# Fitting an antibody to a ribonuclease P protein

The surface covered by this antibody Fv ran across exposed strands and neighbouring helices, mixing hydrophobic side chains with lysines. It belonged to the ribonuclease P protein component of Candidatus Magasanikbacteria.

Target: MLLSINRLSEDRDFKRIFKFGQSFYSRNLQLKLAKKAVGQSKFGFVIGLVVSKKATIRNRLKRQVREAVRILYKNGLVKPNFDVVIKIKSSLIGADYKDIKAEVEYLLKKAGILM

Starting design: VH: QVQLQESGPGLVKPSETLSLTCTVSGGSVSSSDSYLGWIRQPPGKGLEWIGSIEFGGFKDYNPSLKSRVTISVDTSKNQFSLKMNSMTAADTAVYYCARGEVKISSGSGHYTYNGFEYWGQGTLVTVSS VL: QSALTQPPSVSGAPGQRVAISCTGSSANIGSLDGVHWYQQLPRTAPKLLIYGNSNRPSGVPDRFSGSQSGTSASLVITGLQPEDEADYFCQSTDANLYVFVFGTGTKVTVL

Predicted complex (target, then binder):
């Protein structure tokens, strides 16, 4: 589980990242990145209701993406001082966790925040 | 009240690039609770979504057009633009810019798109030699 | 081609009720963004009438109503008036194809 100190939870943080953040794209994910002066990196995950009628499916996808980020962060592979939002697209449905993890790693590397 | 106005050439030669601009007034092009789109309508036919600046400021494109379409934003002029390469006669249409509302629950991270509430008047683009 | 099917035309006399169907799949019509409806008067831009299946924006008369069930949605106009003569389009988000998808359009004629 990603620690609470590394989770975005406030509306104003999401709005700031969406308005001012830099965008990066992969096949099934979109990433918005905003640098901050100090502090640990924080992560938020968003998913459209259109992705599935079933909340269990949407929440499972969010958990799988979050878990991929958690592993990289726990292993010291993610730079500090960034606020990050990852947008999950419906094309991620049915993806194997191994592929989700590889895509998250690719996207963080593309964003320049992977050690 | 939000208003949208398209501008750009009405005539484009085959194989050339279309460049259109949408000027927004009464609202910001970079609002986190809205999205902006380009939609076209061939004469006497239906509506086709081209692409949009979607929730979070991300760009998404109709897959059938993606290889030749670019959408961009100029926040200083409060405008967003469409560039479409390699125009053909099949691209002759009225081009609209439009704006709709996005609802997000920050606690759950779920969001939805409401329909396009605001439309420009449309600009006819003819592709002819 | 469009993923959402509408009848090409419907007609009614003033004061009557007309219904316009919009048919697709569970991935578009059935998605939680819902179905939106637009009115397009001749040579004008579309105007949003209904969003999210059944919600009316401010300024849209309550004689326009929308509903969705299964893979079909419906726009109903009661008390049909001459100014309602226009083209009507449905629109949804297709979860599988990542597109905003429009219907084929329906011409409403007031007799």
């Amino acid at each position: 589980m990603l620690l609470s100190i590394n989770r975005l939870s406030e509306d104003r943080d999401f709005k700031r990242i969406f308005k001012f953040g830099q965008s990066f794209y992969s096949r099934n994910l979109q990433l918005k990145l905003a640098k901050k002066a100090v502090g640990q990196s924080k992560f938020g995950f968003v998913i459209g209701l259109v992705v599935s009628k079933k909340a269990t499916i949407r929440n499972r996808l969010k958990r799988q993406v979050r878990e991929a980020v958690r592993i990289l962060y726990k292993n010291g592979l993610v730079k500090p001082n960034f606020d990050v939002v990852i947008k999950i697209k419906s094309s991620l449905i049915g993806a194997d966790y191994k592929d989700i993890k590889a895509e998250v790693e690719y996207l963080l590397k593309k964003a320049g925040i992977l050690m | 009240q939000v208003q949208l106005q398209e501008s750009g050439p009405g005539l484009v030669k085959p194989s050339e690039t279309l460049s259109l601009t949408c000027t927004v007034s009464g609202g910001s092009v970079s609002s986190s609770d809205s999205y902006l789109g380009w939609i076209r309508q061939p004469p006497g036919k239906g509506l086709e979504w081209i692409g949009s600046i979607e929730f979070g400021g991300f760009k998404d494109y109709n897959p059938s057009l993606k290889s030749r379409v670019t959408i961009s934003v100029d926040t200083s002029k409060n405008q967003f633009s469409l560039k479409m390469n390699s125009m053909t006669a099949a691209d002759t249409a009225v081009y609209y810019c439009a704006r709709g509302e996005v609802k997000i629950s920050s606690g759950s991270g779920h969001y939805t798109y409401n329909g396009f509430e605001y439309w420009g008047q449309g600009t006819l683009v003819t592709v002819s030699s | 081609q469009s993923a959402l099917t509408q009848p090409p035309s419907v007609s009614g006399a003033p004061g009557q009720r007309v219904a316009i169907s919009c048919t697709g799949s569970s991935a578009n019509i059935g998605s939680l963004d819902g179905v939106h409806w637009y009115q397009q008067l001749p040579r004008t831009a579309p105007k949003l009438l209904i969003y999210g299946n059944s919600n009316r924006p401010s300024g849209v008369p309550d004689r326009f109503s929308g509903s969705q069930s299964g893979t079909s949605a419906s726009l109903v106009i009661t008390g049909l008036q001459p100014e309602d003569e226009a083209d009507y389009f449905c629109q949804s988000t297709d979860a599988n194809l990542y597109v905003f998808v429009f219907g084929t359009g329906t011409k409403v004629t007031v007799l």

Heavy- and light-chain residues carry H: and L:, target residues have no prefix, and numbering is sequential along each chain. All structures, and every gain, loss or tie in binding, were computed rather than measured. Each trial was compared with the best design so far, called the template.

## The heavy-chain loops and the light-chain rim

Trial 1 made H:G56L, at a CDR-H2 glycine whose backbone hydrogen-bonded to K32. The mutation was predicted to improve binding. Leucine kept that bond and reached V85, plausibly burying hydrophobic surface that glycine left open, although contacts with F18 and D11 were lost elsewhere. This became the template.

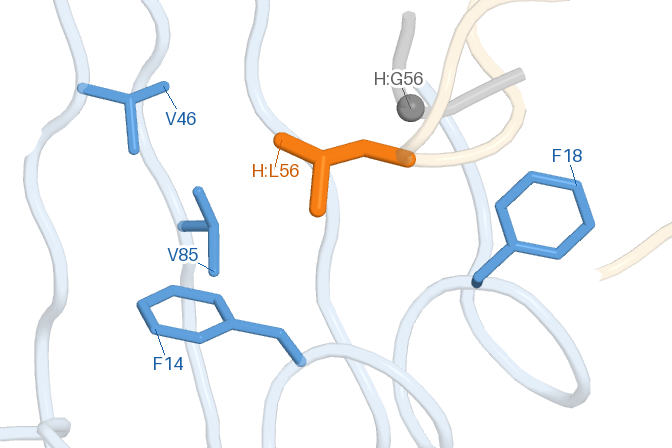
H:G56L near F14, F18, V46 and V85, with the old side chain gray, the new one orange and target residues blue. Only one of the repeated predictions is pictured each time, with dashes for its possible hydrogen bonds; only those that persist from model to model count as bonds in the text.

Trial 2 examined L:A95V, where the CDR-L3 alanine rested against V50. The predicted result was weaker binding. Valine still met V50 and its backbone bonded to S90, so the contacts did not explain the loss.

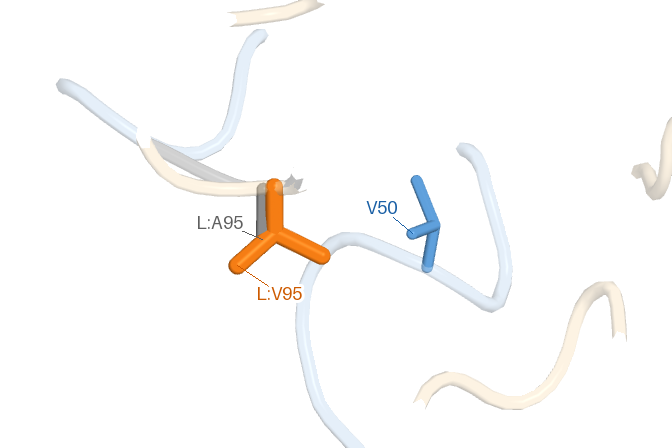
L:A95V beside V50.

Trial 3 paired H:G57R, at another glycine bonded to K32 through its backbone, with L:D33Y, at an aspartate grazing V50. Grafting them onto the template greatly loosened its predicted grip, leaving no reliable pose. Arginine may have been unwelcome near K32, but either mutation could have been responsible.

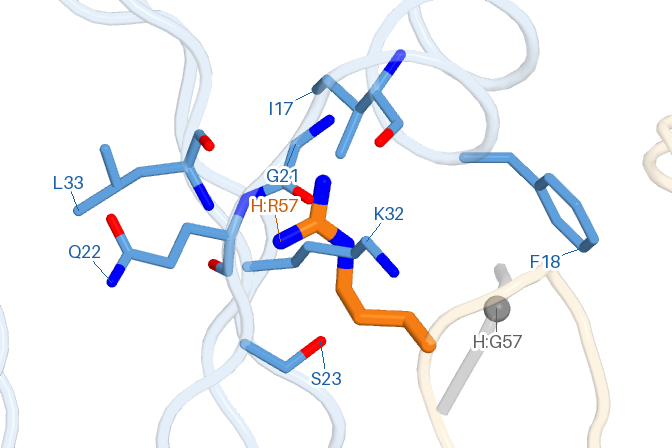
H:G57R laid onto the earlier pose, near F18, S23 and K32.

Trial 4 combined H:S30G, at a serine against F18, with L:L32W, at a leucine against L49 and K53. The prediction: a worse binder. Glycine only brushed F18, tryptophan gained no new partners, and H:F58 lost Y25. Thinner packing may have been the cost.

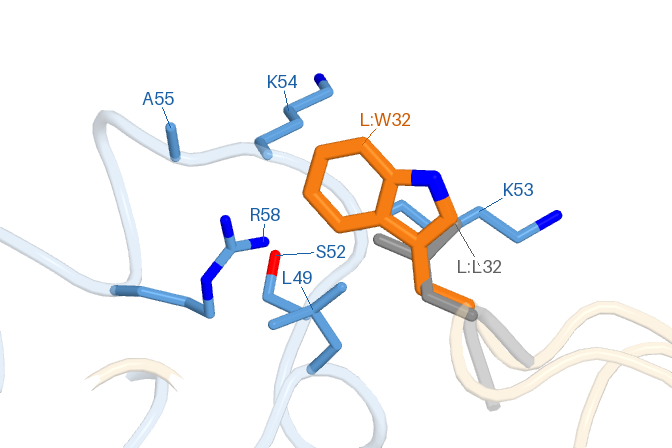
L:L32W near L49, K53 and R58.

Trial 5 made L:S26D, L:L32K and L:Y98H. The serine had no lasting contact, the leucine met L49 and K53, and the tyrosine met V50, K89 and S90. Together the mutations were expected to make little difference to binding. Aspartate formed a salt bridge with K53 and lysine kept the leucine's partners, but histidine made only glancing contacts, so gains and losses may have cancelled.

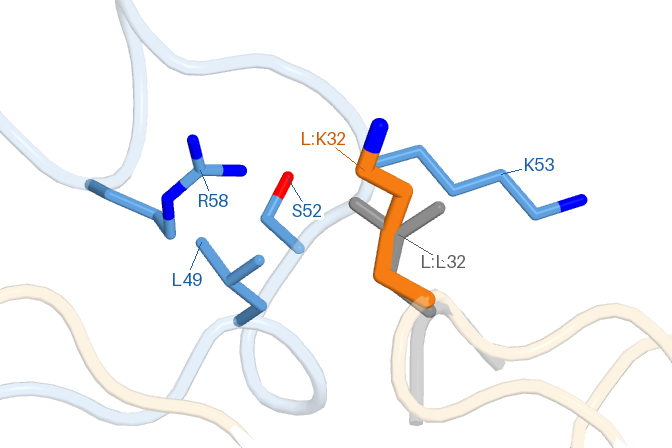
L:L32K near L49 and K53.

Trial 6 examined H:L56E, replacing the leucine against V85, together with L:A95V beside V50. Predicted binding fell far below the template's, with no dependable pose. The valine alone had done less harm, suggesting that a charge suited the hydrophobic patch around V85 poorly.

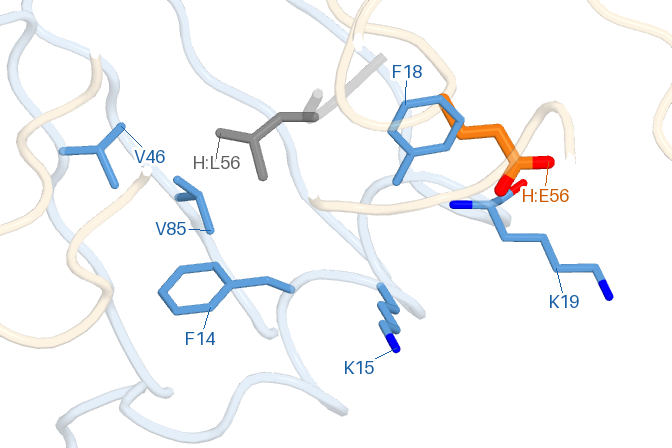
H:L56E laid onto the earlier pose, near F14, F18, V46 and V85.

## CDR-H3 and the contacts around it

Trial 7 combined H:S30D beside F18, L:Y98V beside V50, K89 and S90, and H:Y111A. H:Y111 lay across V46, I47, G48 and K87, its backbone bonded to I47 and L49. The set sharply weakened the modelled grip, and no trustworthy pose emerged. Removing two aromatic rings plausibly hollowed out the interface, though no mutation was isolated.

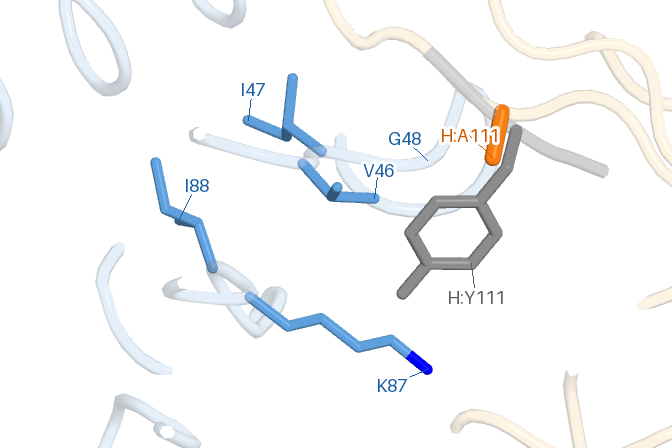
H:Y111A near V46, I47, G48 and K87.

Trial 8 made H:S106I, at a serine with no persistent contact in the template. The prediction: essentially unchanged binding. Isoleucine reached S9 and F14, but that extra contact was apparently too little to matter alone.

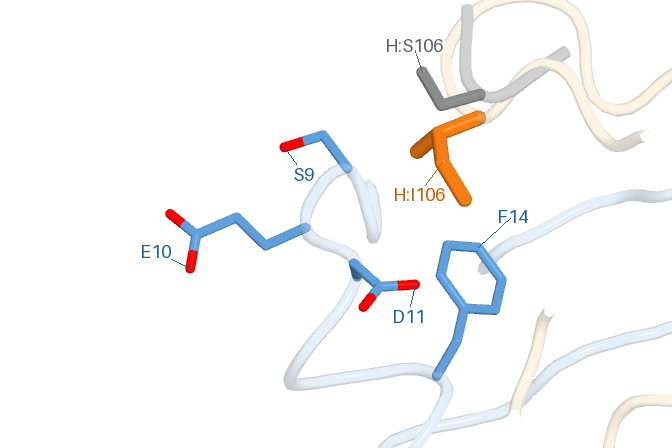
H:S106I near S9, D11 and F14.

Trial 9 joined H:S108D, where the backbone bonded to K62, with L:L32F, beside L49 and K53. The pair was predicted to impair binding. Aspartate kept the backbone bond without forming a salt bridge, while phenylalanine added S52 to the leucine's partners. These contacts offered no clear cause.

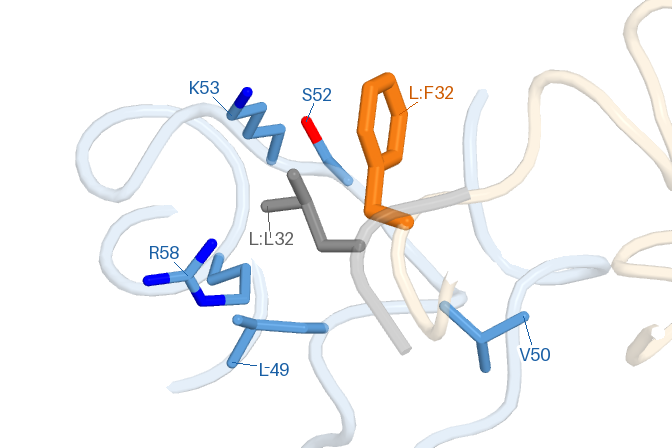
L:L32F near L49, S52 and K53.

## CDR-L1 and the heavy-chain flank

Trial 10 examined L:L32F alone, again replacing the leucine against L49 and K53. The computed result was a loss relative to the template. The ring kept both partners, but L:G30 lost its backbone bond to K53, perhaps because the loop shifted. This mutation could have accounted for the previous trial's loss too.

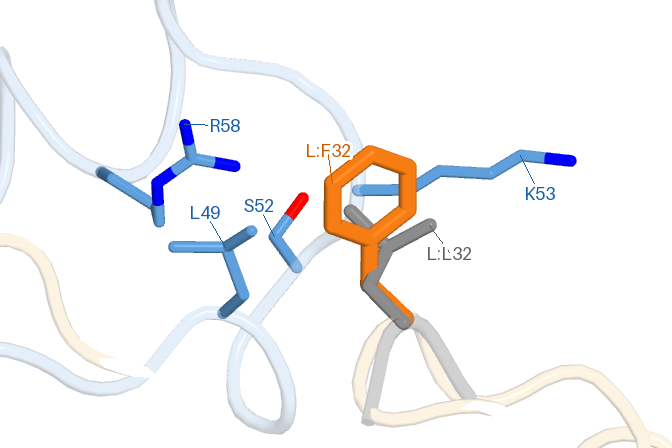
L:L32F alone, near L49, K53 and R58.

Trial 11 paired H:V29I, at a valine skimming F18, with H:G57Y, at the glycine bonded to K32. Adding them loosened the predicted grip. Isoleucine still only skimmed F18, while tyrosine lay against F18 and K32 without the backbone bond. The turn may have needed glycine, which adopts backbone angles that other residues resist.

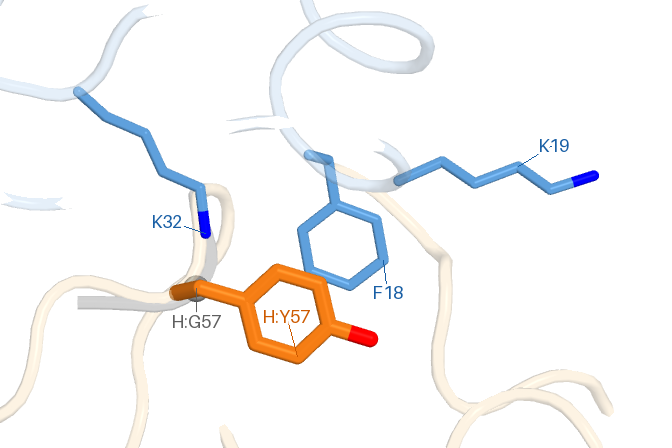
H:G57Y near F18, K19 and K32.

Trial 12 made H:L56F beside V85, H:S108A beside K62, and L:L32S beside L49 and K53. The prediction: a poorer binder. Phenylalanine added F14, and both heavy-chain positions kept their backbone bonds. Serine, however, gave up L49, as did H:H110, so uncovering that hydrophobic residue may have outweighed any gain.

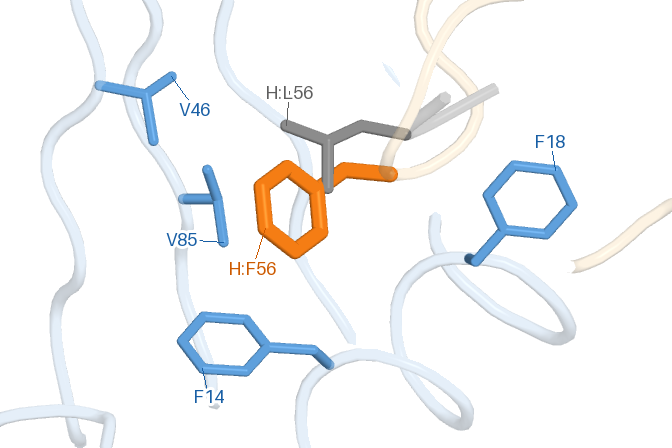
H:L56F near F14, F18, V46 and V85.

Trial 13 combined H:S30Q beside F18, H:Y113D at a tyrosine grazing K87, and L:S26E at a serine without a stable partner. They were expected to damage binding severely, and the pose could not be placed with confidence. Added acids were evidently no guarantee on this lysine-rich surface, but the cause remained unresolved.

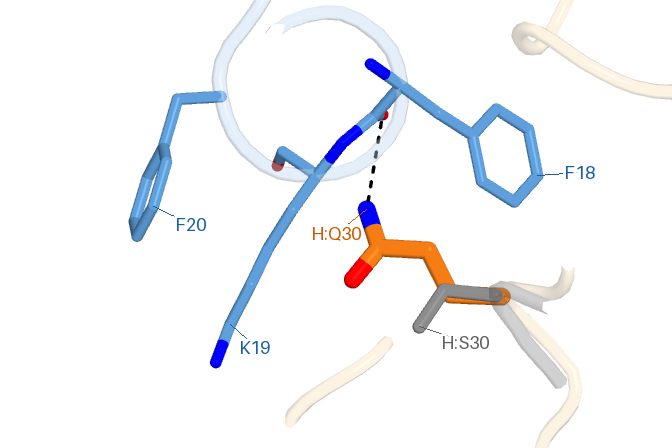
H:S30Q near F18, K19 and F20.

## Along the strands and adjoining helices

Trial 14 examined H:D60E, H:H110Y and L:S31N. The aspartate hydrogen-bonded to Q30, the histidine touched I47, L49 and R58 and bonded to N59, and the serine brushed V50. The predicted result was a gain. Both heavy-chain replacements kept their partners, while L:N31 and L:D33 settled against V50. Fuller coverage there, or tyrosine's larger ring, may have helped. All three entered the template.

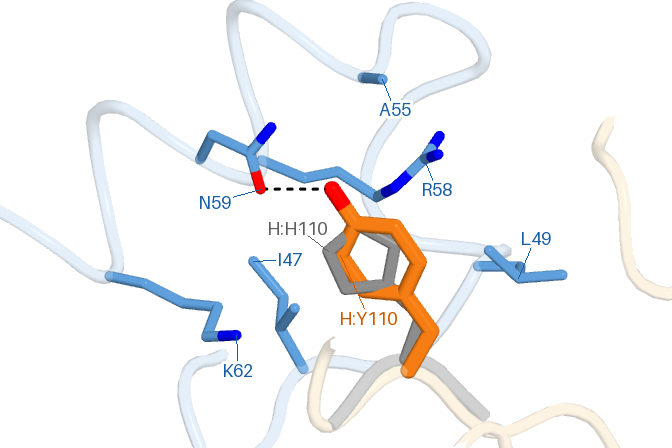
H:H110Y near I47, L49, R58 and N59.

Trial 15 paired H:G57S, at the glycine bonded to K32, with H:E60D, reverting the glutamate bonded to Q30. Grafting them on greatly weakened the predicted grip. Aspartate formed a salt bridge with K87, but serine lost the backbone bond, and contacts with F14, F18 and K19 fell away elsewhere. Aspartate had served in earlier templates, so suspicion fell mainly on removing glycine.

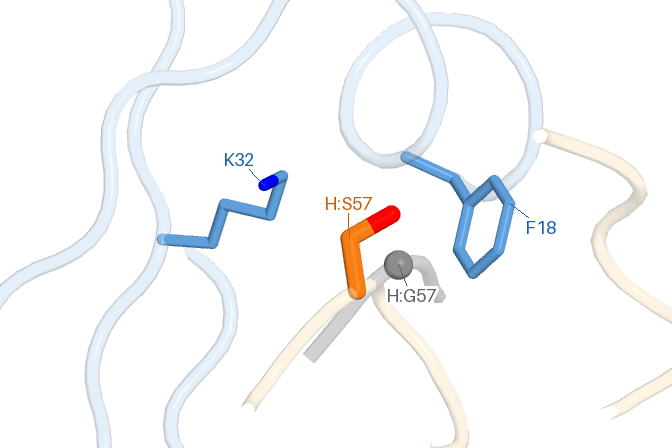
H:G57S near F18 and K32.

Trial 16 made L:L32E, beside L49 and K53, and L:Y98W, at a tyrosine touching K89 and hydrogen-bonded to S90. The prediction: a weaker binder. Glutamate formed no salt bridge with K53. Tryptophan spread onto V50, V51 and K87 and still bonded to S90, though no longer to its backbone. H:G57 also lost its K32 bond, hinting at an unfavorable shift in pose.

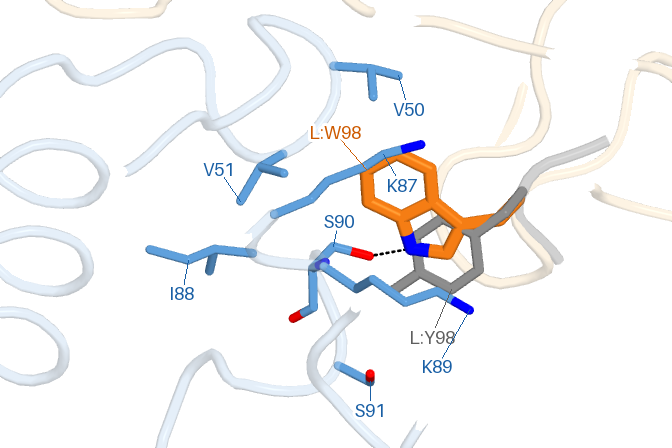
L:Y98W near V50, V51, K87, K89 and S90.

Trial 17 combined H:I104F and H:S106I, at CDR-H3 positions with no lasting target contact. The pair was predicted to improve binding by a large margin, and both were kept. Phenylalanine nestled against F14 and V46, while isoleucine met S9, D11 and F14. H:S106I alone had been neutral in an earlier template, suggesting that the ring, or the two together, usefully buried F14.

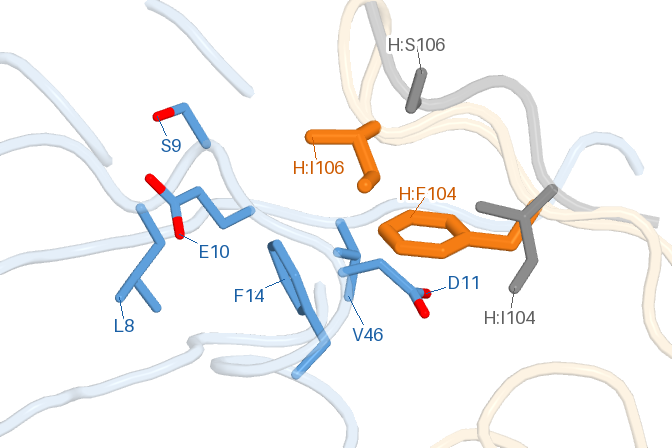
H:I104F and H:S106I near S9, D11, F14 and V46.

## What the target wants

The best design came from trial 17 and was predicted to bind far better than the start, with a confidently modelled interface. It carried H:G56L, H:D60E, H:I104F, H:S106I, H:H110Y and L:S31N.

Final design: VH: QVQLQESGPGLVKPSETLSLTCTVSGGSVSSSDSYLGWIRQPPGKGLEWIGSIEFLGFKEYNPSLKSRVTISVDTSKNQFSLKMNSMTAADTAVYYCARGEVKFSIGSGYYTYNGFEYWGQGTLVTVSS VL: QSALTQPPSVSGAPGQRVAISCTGSSANIGNLDGVHWYQQLPRTAPKLLIYGNSNRPSGVPDRFSGSQSGTSASLVITGLQPEDEADYFCQSTDANLYVFVFGTGTKVTVL

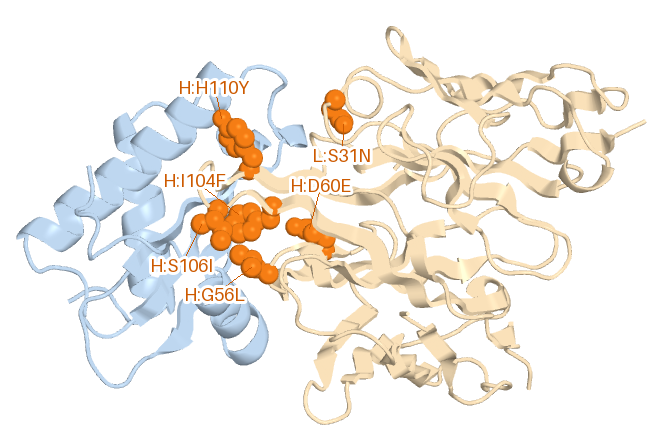
The whole final complex, with the target pale blue, the binder pale orange and side chains changed from the start as orange spheres.

The predictions favored hydrophobic cover over F14, V46 and V85: leucine at H:56, and phenylalanine at H:104 accompanied by isoleucine at H:106. They favored keeping CDR-H3 backbone-bonded to I47 and L49, with tyrosines at H:110 and H:111. H:F58 against the strands and the H:E54 salt bridge to K87 also supported the modelled interface, though neither was varied. On the light chain, the favored set was leucine at L:32 against L49, with alanine at L:95, asparagine at L:31 and tyrosine at L:98 around V50.

The predictions argued against extra bulk at L:32 or L:95 and, from combined mutations only, against replacing glycine at H:57, charging H:56 or shrinking H:111. Despite the target's many lysines, new salt bridges did not reliably improve predicted binding. Covering exposed hydrophobic surface while preserving backbone hydrogen bonds looked the better course.